Editing an antibody Fv against a BrnT family toxin

The target is a BrnT family toxin from a Poribacteria bacterium, possibly one domain of the full protein. The site considered here spans several strands, neighbouring loops, and a helix leading into the C-terminal tail.

Target sequence: MSVQWRFSWDPRKNQINIVKHHVSFSKAAKIFDGPRLEKEDTRRDYGEKRMLALGRSEGRILRVVYTRRSSSIRIISARKANTHERAEYIRRIQSF

Starting Fv: VH: QVQLQQSGPELVRPGVSVKISCKGSGYTFTDFLMHWVKQSHAKSLEWIGVFNPKRGKTNYNQKFKGRATMTVDKSSSTAYMELARLTSEDSAIYYCARARLLSPYNYAMDYWGQGTSVTVSS VL: DIVLTQSPASLAVSLGQRATISCRASESGWRITSAIPNWFQQKPGQPPKLLISAASNRESGVPARFIGSGSGTDFSLNIHPVEEDDTAMYFCQQIFPNEATFGGGTKLEIK

Predicted structure:
């Protein structure tokens, strides 16, 4: 039985993200359909555990910030991976 | 009857190189990644590197980069690992191990060679 | 870099009892979300032998008394009941398409 993720987000943050980064949170959610690189986001104390993920969505490698709620994933921000992040994803997931 | 047969023991002086062979049989050599692993007298296992025989690609543990060189001869289904500028800390047993794909990004080292003992005497 | 911390370093167990070996993964960088450890047994004078793949899948010919479990960063190998033939070194491993790492090893002895 495969795990089906449910996604949530602040609709206003999604709209800001589309304007700023040209990535919707619905497109960002698609990275969870495949292999990902992940690490904990420790850049600050957010009062909750936040995760950074690199994954593929519709031919692009995206960087997604999210937090996990019991049975759902809350997307906080998303953008295209930069050159270094894309190279790391390809090195670890795709190129060998 | 997958087998990985390694070359025999080496006794060498410090500063020289050693080249170890690993011949695979009973499987399609180019369908599996080949890893090299060092086991010191403290029994710990240390990964040296991996070679993809189909694509010719390699990746090395940073500790061994510049000293270890992995190659293959596809026609003889044989992998090689050469370790240069040996010191007494390189005295160890060296293994080849093939990696079986379990799922898109998970592997298992399912068959290992018998090991090659290298002794660097001063 | 990924570090696998095995504990204990050595373990003496009476015949018929349970042995539990722990493997904890830590990493300061990116990790693949589906990377899960393998377990190896190594008897003196022999190469390592794959026992458990993908945290919990027993390899062909491995007795049912070897049980791998765990998730996330915490994994274990349980051996119950322990038999004399189980005297060996045990290693956990994580392996990715282009790299691999091993735990420090656990020596199991029958007392």

All structures and changes in binding described here are computed predictions, and none is measured. Binder residues carry H: for the heavy chain or L: for the light chain, and are numbered sequentially along each chain. Residues without a prefix belong to the target. Each step edits the incumbent, the best design so far.

Step 1 makes L:p.Arg31Pro in CDR-L1. The starting design has no reliable placement on the target, so the arginine's partners are unknown. The edit is predicted to weaken binding and is dropped. The variant has no reliable placement either, leaving the loss unexplained.

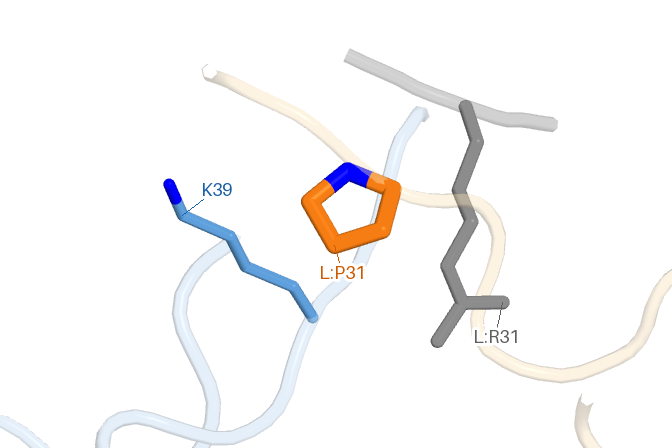
L:p.Arg31Pro near target Lys39, with the old binder laid onto the new pose; close-ups show the old side chain in gray, the new in orange and target residues in blue. Here and below, any dashes link polar atoms that lie close in one sampled model; some don't hold up in repeat predictions, and the text doesn't count them.

Step 2 combines H:p.Arg55Tyr/L:p.Arg31Lys/L:p.Ile32Leu/L:p.Asn98Pro across CDR-H2, CDR-L1 and CDR-L3, again without known contacts. Scoring places the variant below the incumbent in predicted binding. Its pose remains uncertain, and no single edit can be blamed.

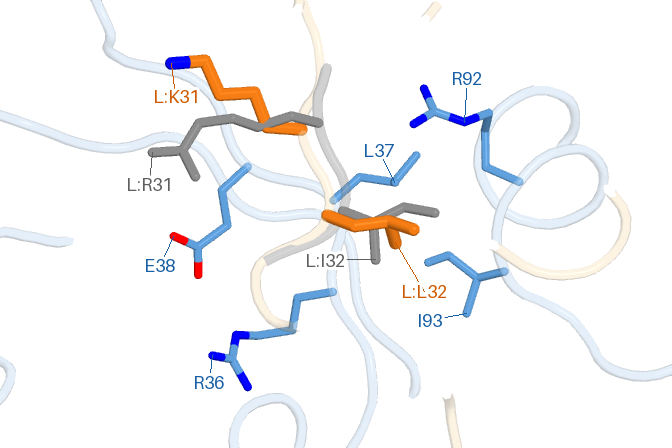
L:p.Arg31Lys/L:p.Ile32Leu with target Arg36, Leu37, Glu38, Arg92 and Ile93.

Step 3, H:p.Asn52Trp/H:p.Tyr105Trp, puts large aromatic rings into CDR-H2 and CDR-H3, at positions with no established partners. Modeling suggests that the binder roughly retains its affinity. The added bulk yields no dependable pose, and the starting design stays.

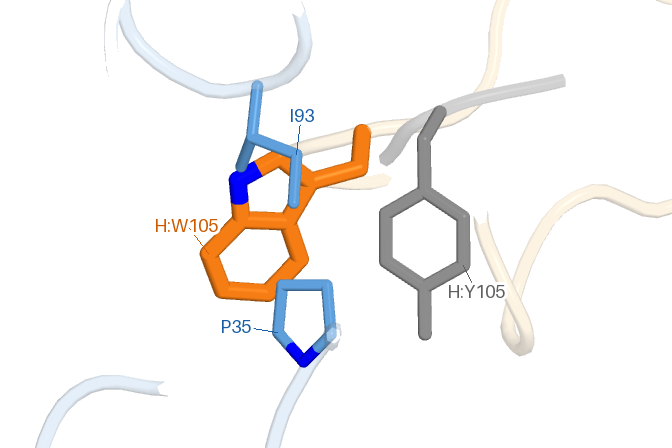
H:p.Tyr105Trp with target Pro35 and Ile93.

Step 4, H:p.Lys57Ile, replaces a positive CDR-H2 side chain, whose contacts are unknown, with a branched hydrophobic one. The edit leaves predicted binding about unchanged and is not kept. How the binder sits is still unresolved.

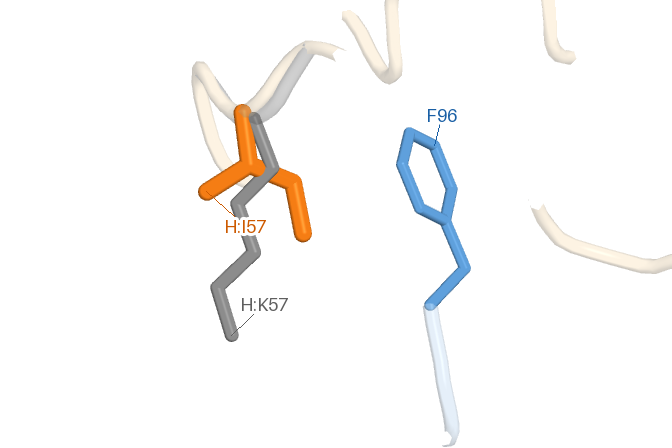
H:p.Lys57Ile near target Phe96, with the old binder laid onto the new pose.

Step 5 makes L:p.Arg31Phe/L:p.Ile32Val in CDR-L1, where neither old residue has an assignable contact. Scoring places the pair above the incumbent in predicted binding, and both edits are carried forward. A defined pose now appears. L:Phe31 lies against target Glu38 and Met51 and shares a backbone hydrogen bond with Glu38, while L:Val32 meets Arg92 and Ile93 on the helix. A neutral ring plausibly suits methionine and the carbon portion of glutamate better than arginine does, though the two edits cannot be separated.

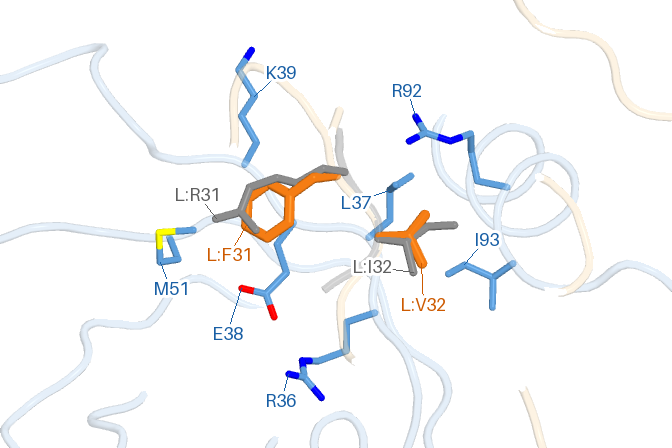
L:p.Arg31Phe/L:p.Ile32Val with target residues including Glu38, Met51, Arg92 and Ile93.

Step 6 tries H:p.Tyr105Phe/L:p.Ile36Leu. The tyrosine rests on target Pro35, while the CDR-L1 isoleucine has no lasting contact. Modeling suggests that affinity stays about the same, so the incumbent stands. H:Phe105 still covers Pro35 and L:Leu36 stays off the target, implying that the tyrosine hydroxyl adds little.

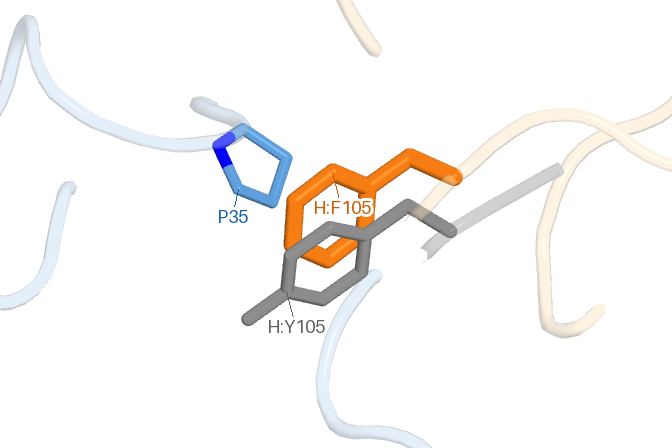
H:p.Tyr105Phe with target Pro35.

Step 7 makes H:p.Phe32Ser/L:p.Trp30Phe/L:p.Phe31Val/L:p.Ser34Leu. L:Trp30 spreads over target Leu37, Glu38, Lys39, Leu52 and Leu54, and L:Phe31 meets Glu38 and Met51. H:Phe32 in CDR-H1 and L:Ser34 in CDR-L1 have no stable partners. The set greatly weakens predicted binding and is discarded. The variant can no longer be placed reliably. Shrinking adjacent aromatic residues probably uncovers the strands' nonpolar surface, although the other edits may contribute.

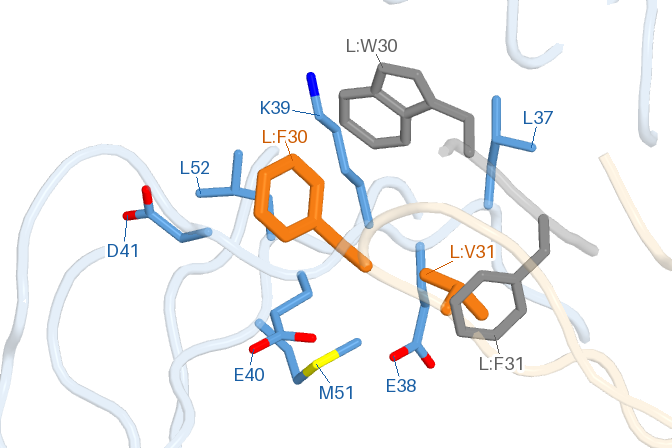
L:p.Trp30Phe/L:p.Phe31Val laid onto the earlier design's pose, with target Leu37 through Asp41, Met51 and Leu52.

Step 8 makes H:p.Leu33Phe/L:p.Phe31Arg/L:p.Ser34Trp/L:p.Ala55Val. H:Leu33 in CDR-H1 grazes target Phe96, and L:Phe31 lies on Glu38 and Met51. Neither L:Ser34 nor L:Ala55 in CDR-L2 engages the target. Scoring puts predicted binding below the incumbent's. L:Arg31 keeps the backbone bond but loses the ring's packing. H:Phe33 now presses on Phe96, L:Trp34 on Pro35 and Ile93, and L:Trp30 on Ala53. Salt bridges rearrange around Arg91 and Arg92, while L:Val32 leaves Arg92 and H:Arg55 leaves Phe96. The new contacts apparently fail to repay the packing lost.

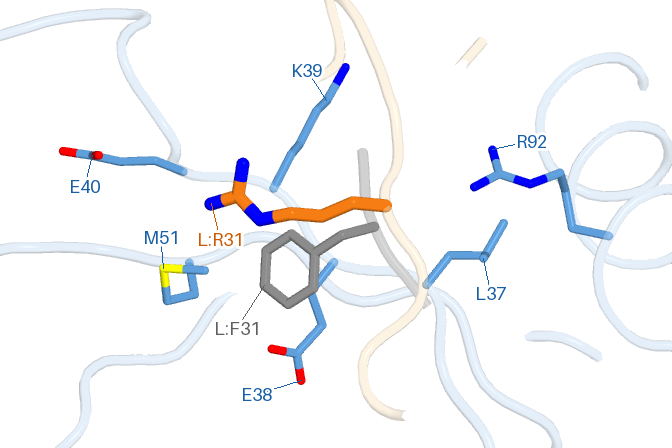
L:p.Phe31Arg with target Leu37 through Glu40, Met51 and Arg92.

Step 9, H:p.Pro104Lys, changes a CDR-H3 residue with no persistent target contact. The edit strengthens predicted binding and joins the incumbent. The lysine has no persistent partner either, so contacts do not explain the gain. Releasing proline's backbone constraint or adding a positive charge might help indirectly.

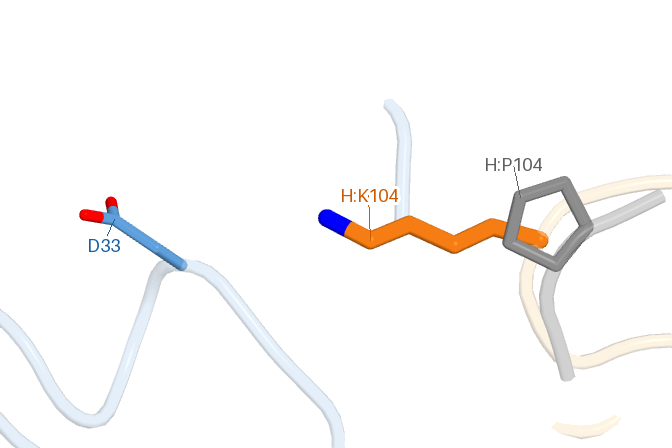
H:p.Pro104Lys with target Asp33.

Step 10 makes H:p.Val50Ile/H:p.Tyr105Ile. The CDR-H2 valine touches target Phe96, and the tyrosine touches Pro35. Scoring places the pair about level with the incumbent in predicted binding, and it is not adopted. Each isoleucine keeps its predecessor's contact, suggesting that both spots accept different nonpolar shapes.

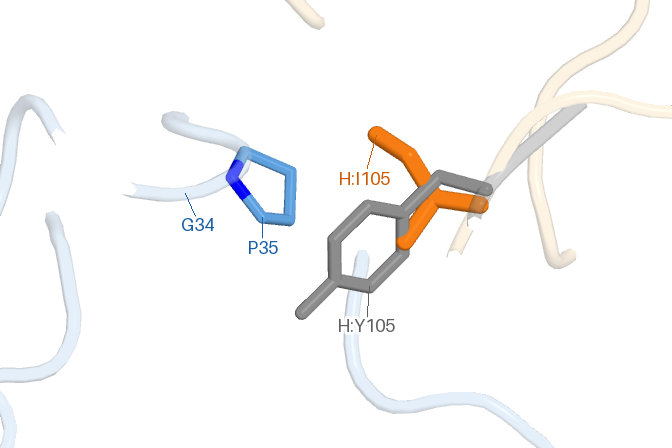
H:p.Tyr105Ile with target Gly34 and Pro35.

Step 11 makes H:p.Asn59Gln/L:p.Gly29Lys. The CDR-H2 asparagine sits against target Phe96, while the CDR-L1 glycine only brushes Glu38 and Lys39. Modeling suggests a large loss of affinity, and the pair is dropped. No trustworthy pose remains. A lysine near Lys39 could be repelled, or the longer glutamine could fit poorly, but neither is tested alone.

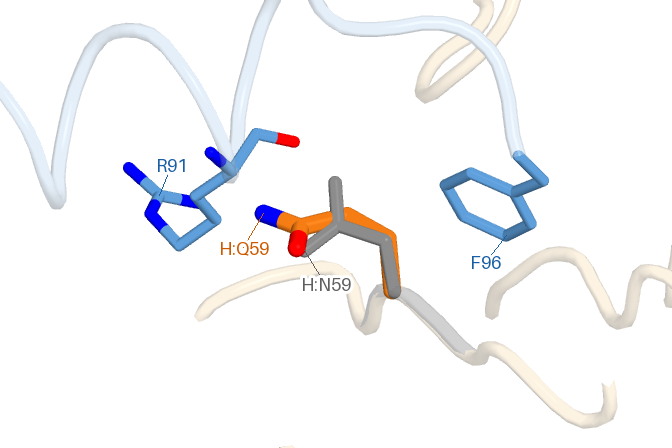
H:p.Asn59Gln laid onto the earlier design's pose, with target Arg91 and Phe96.

Step 12, H:p.Asn59Ser/H:p.Tyr105Asp, changes residues touching target Phe96 and Pro35, respectively. The pair sharply weakens predicted binding and is set aside. H:Ser59 still reaches Phe96, but H:Asp105 only skims Pro35 and Ile93. L:Thr33 also loses its packing against Arg36, as does L:Glu99 against Arg92. A carboxylate beside nonpolar residues may be costly where tryptophan, phenylalanine and isoleucine appear tolerated, though the serine could share the blame.

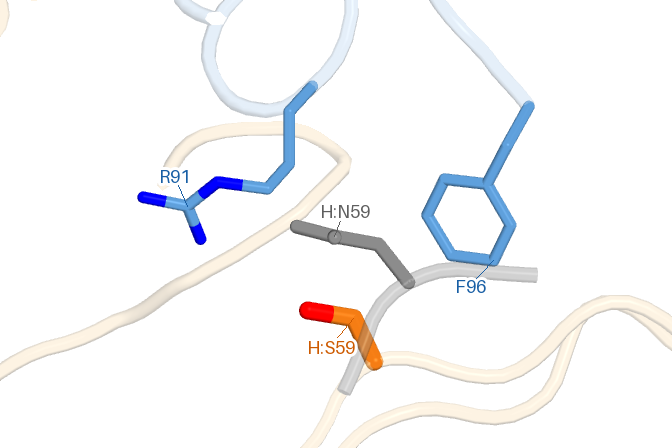
H:p.Asn59Ser with target Arg91 and Phe96.

Step 13 makes H:p.Phe32Ser/L:p.Phe31Lys. The heavy-chain ring has no regular target partner, while the light-chain ring covers Glu38 and Met51. Scoring places predicted binding far below the incumbent's. The pose becomes uncertain. This fits a preference for a ring at L:31, but removing H:Phe32, as in step 7, might also disturb the antibody's own structure.

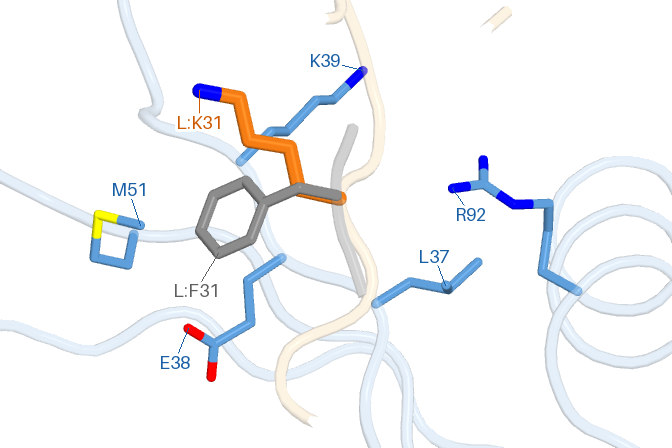
L:p.Phe31Lys with target Leu37, Glu38, Lys39, Met51 and Arg92.

Step 14 combines H:p.Val50Leu/H:p.Tyr105Lys/H:p.Tyr107Pro/L:p.Ser34His. H:Val50 touches target Phe96 and H:Tyr105 touches Pro35, while H:Tyr107 in CDR-H3 and L:Ser34 lack steady partners. Modeling suggests a large gain in affinity, and all four edits are carried forward. L:His34 settles against Gly34 and Pro35, whereas none of the new heavy-chain residues holds a contact. H:Lys57 gains hydrogen bonds to the backbone of Ile90 and Gln94, and H:Asn59 bonds to Arg91. H:Asn59 and L:Asn98 stop packing against Phe96, and L:Glu99 against Arg92. The benefit may come from this broader rearrangement, and no one edit can claim it.

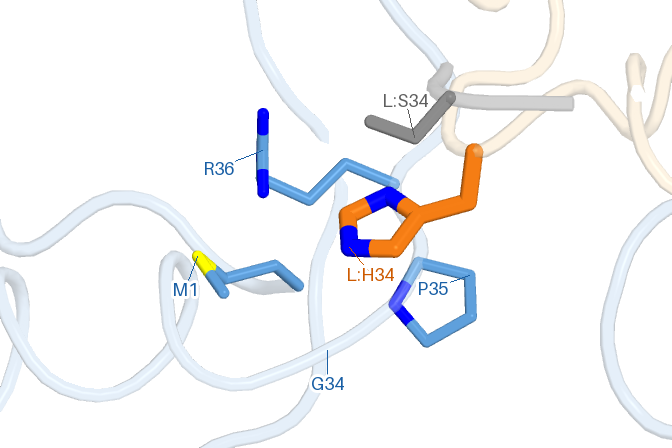
L:p.Ser34His with target Met1, Gly34, Pro35 and Arg36.

Step 15, L:p.Gly29Ser, adds a small polar side chain where glycine lightly touches target Glu38 and Lys39. The edit greatly weakens predicted binding and is rejected. Serine makes the same faint contacts, L:Phe31 gains Lys39, and H:Lys57 loses its bond to Ile90. A shift in loop shape is possible, but these changes hardly explain so large a loss.

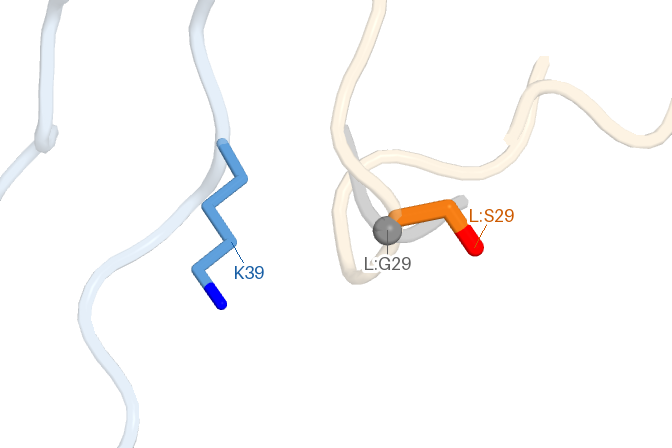
L:p.Gly29Ser with target Lys39.

Step 16 makes L:p.Trp30Ile. The tryptophan covers target Leu37, Glu38, Lys39, Leu52 and Leu54, and its backbone hydrogen-bonds to Arg92. Scoring places the edit far below the incumbent in predicted binding. The variant has no credible pose. This isolated change suggests that the broad indole ring is an anchor, spanning a patch too wide for isoleucine.

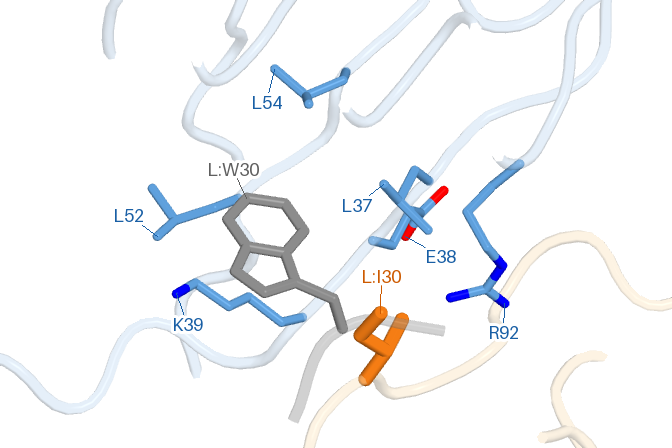
L:p.Trp30Ile with target Leu37, Glu38, Lys39, Leu52, Leu54 and Arg92.

Step 17 makes H:p.Asn52Gln/L:p.Gly29Glu. The asparagine lies against target Phe96, and the glycine grazes Glu38 and Lys39. Modeling suggests that the binder gains affinity, and both edits are kept. The new residues have the same partners as the old. Elsewhere, L:Glu27 gains a backbone-to-backbone hydrogen bond with Glu40, H:Leu50 reaches Phe96, and framework residue H:Gln62 meets Arg91, while the remaining bonds gained in step 14 disappear. Longer backbone pairing along the strand may outweigh that loss. Glycine is evidently not essential at L:29, and glutamate might suit nearby Lys39 better than serine or lysine does, though its effect is not isolated.

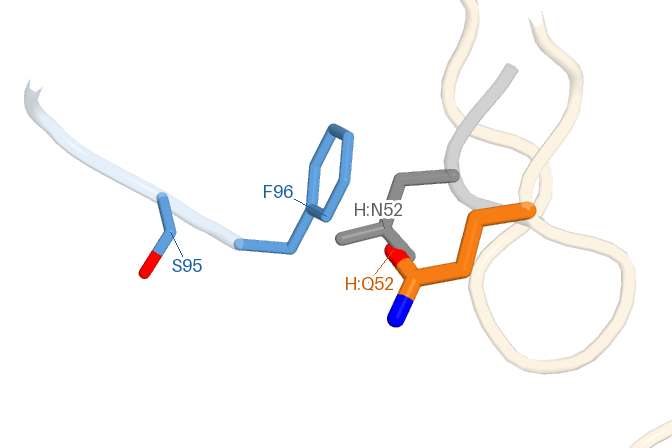
H:p.Asn52Gln with target Ser95 and Phe96.

Step 18 makes L:p.Glu27Ser/L:p.Val32Met in CDR-L1. The glutamate pairs with the backbone of target Glu40, close to that residue's like charge, and forms a salt bridge with Lys49. The valine sits against Arg92 and Ile93. The pair greatly weakens predicted binding and is dropped. The binder's placement is again unreliable. Losing the salt bridge or crowding the helix with a longer side chain could each be responsible.

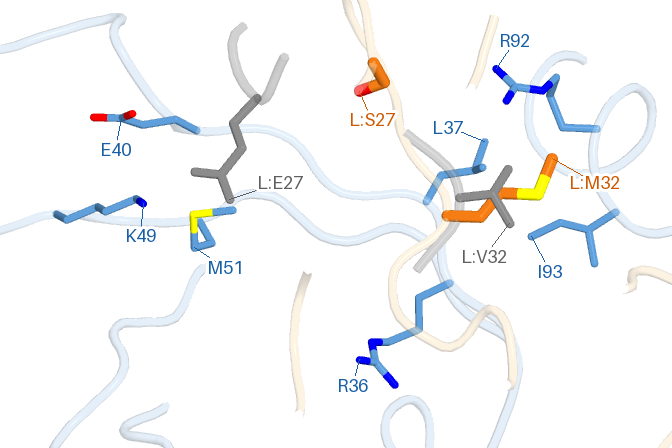
L:p.Glu27Ser/L:p.Val32Met with target residues including Glu40, Lys49, Arg92 and Ile93.

The best design is the incumbent from step 17, carrying H:p.Val50Leu/H:p.Asn52Gln/H:p.Pro104Lys/H:p.Tyr105Lys/H:p.Tyr107Pro and L:p.Gly29Glu/L:p.Arg31Phe/L:p.Ile32Val/L:p.Ser34His. Its predicted binding is far better than that of the start, and its interface is modeled with confidence.

Final Fv: VH: QVQLQQSGPELVRPGVSVKISCKGSGYTFTDFLMHWVKQSHAKSLEWIGLFQPKRGKTNYNQKFKGRATMTVDKSSSTAYMELARLTSEDSAIYYCARARLLSKKNPAMDYWGQGTSVTVSS VL: DIVLTQSPASLAVSLGQRATISCRASESEWFVTHAIPNWFQQKPGQPPKLLISAASNRESGVPARFIGSGSGTDFSLNIHPVEEDDTAMYFCQQIFPNEATFGGGTKLEIK

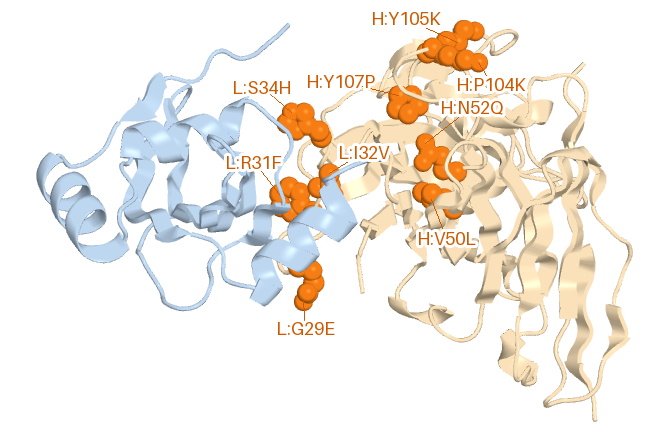
The whole final complex, with the target in pale blue, the binder in pale orange and side chains that differ from the start as orange spheres.

The predictions favor a binder that lays CDR-L1 along the target's backbone, with L:Thr33, L:Phe31 and L:Glu27 hydrogen-bonding to Arg36, Glu38 and Glu40, respectively. The clearest side-chain preference is tryptophan at L:30, over Leu37, Leu52 and Leu54. Combined edits also support phenylalanine at L:31 against Met51, a compact valine at L:32 against the helix, an acid at L:27 near Lys49, and histidine at L:34 beside Pro35.

Around that core, the favored design encloses the target's terminal Phe96 with H:Leu50 and the long side chains of H:Gln52, H:Arg55 and H:Lys57. CDR-L3 adds the ring of L:Phe96 against Pro35 and Ile93, hydrogen bonds from L:Asn98 to the backbone of Arg91 and Gln94, and a salt bridge from L:Glu99 to Arg92. Lysine is preferred to proline at H:104 despite having no steady contact.

The predictions disfavor shrinking or removing the rings at L:30 and L:31, and serine at L:29. With less certainty, because these edits come in combinations, they also argue against lysine at L:29, methionine at L:32, aspartate at H:105, and replacing H:Asn59 or H:Phe32.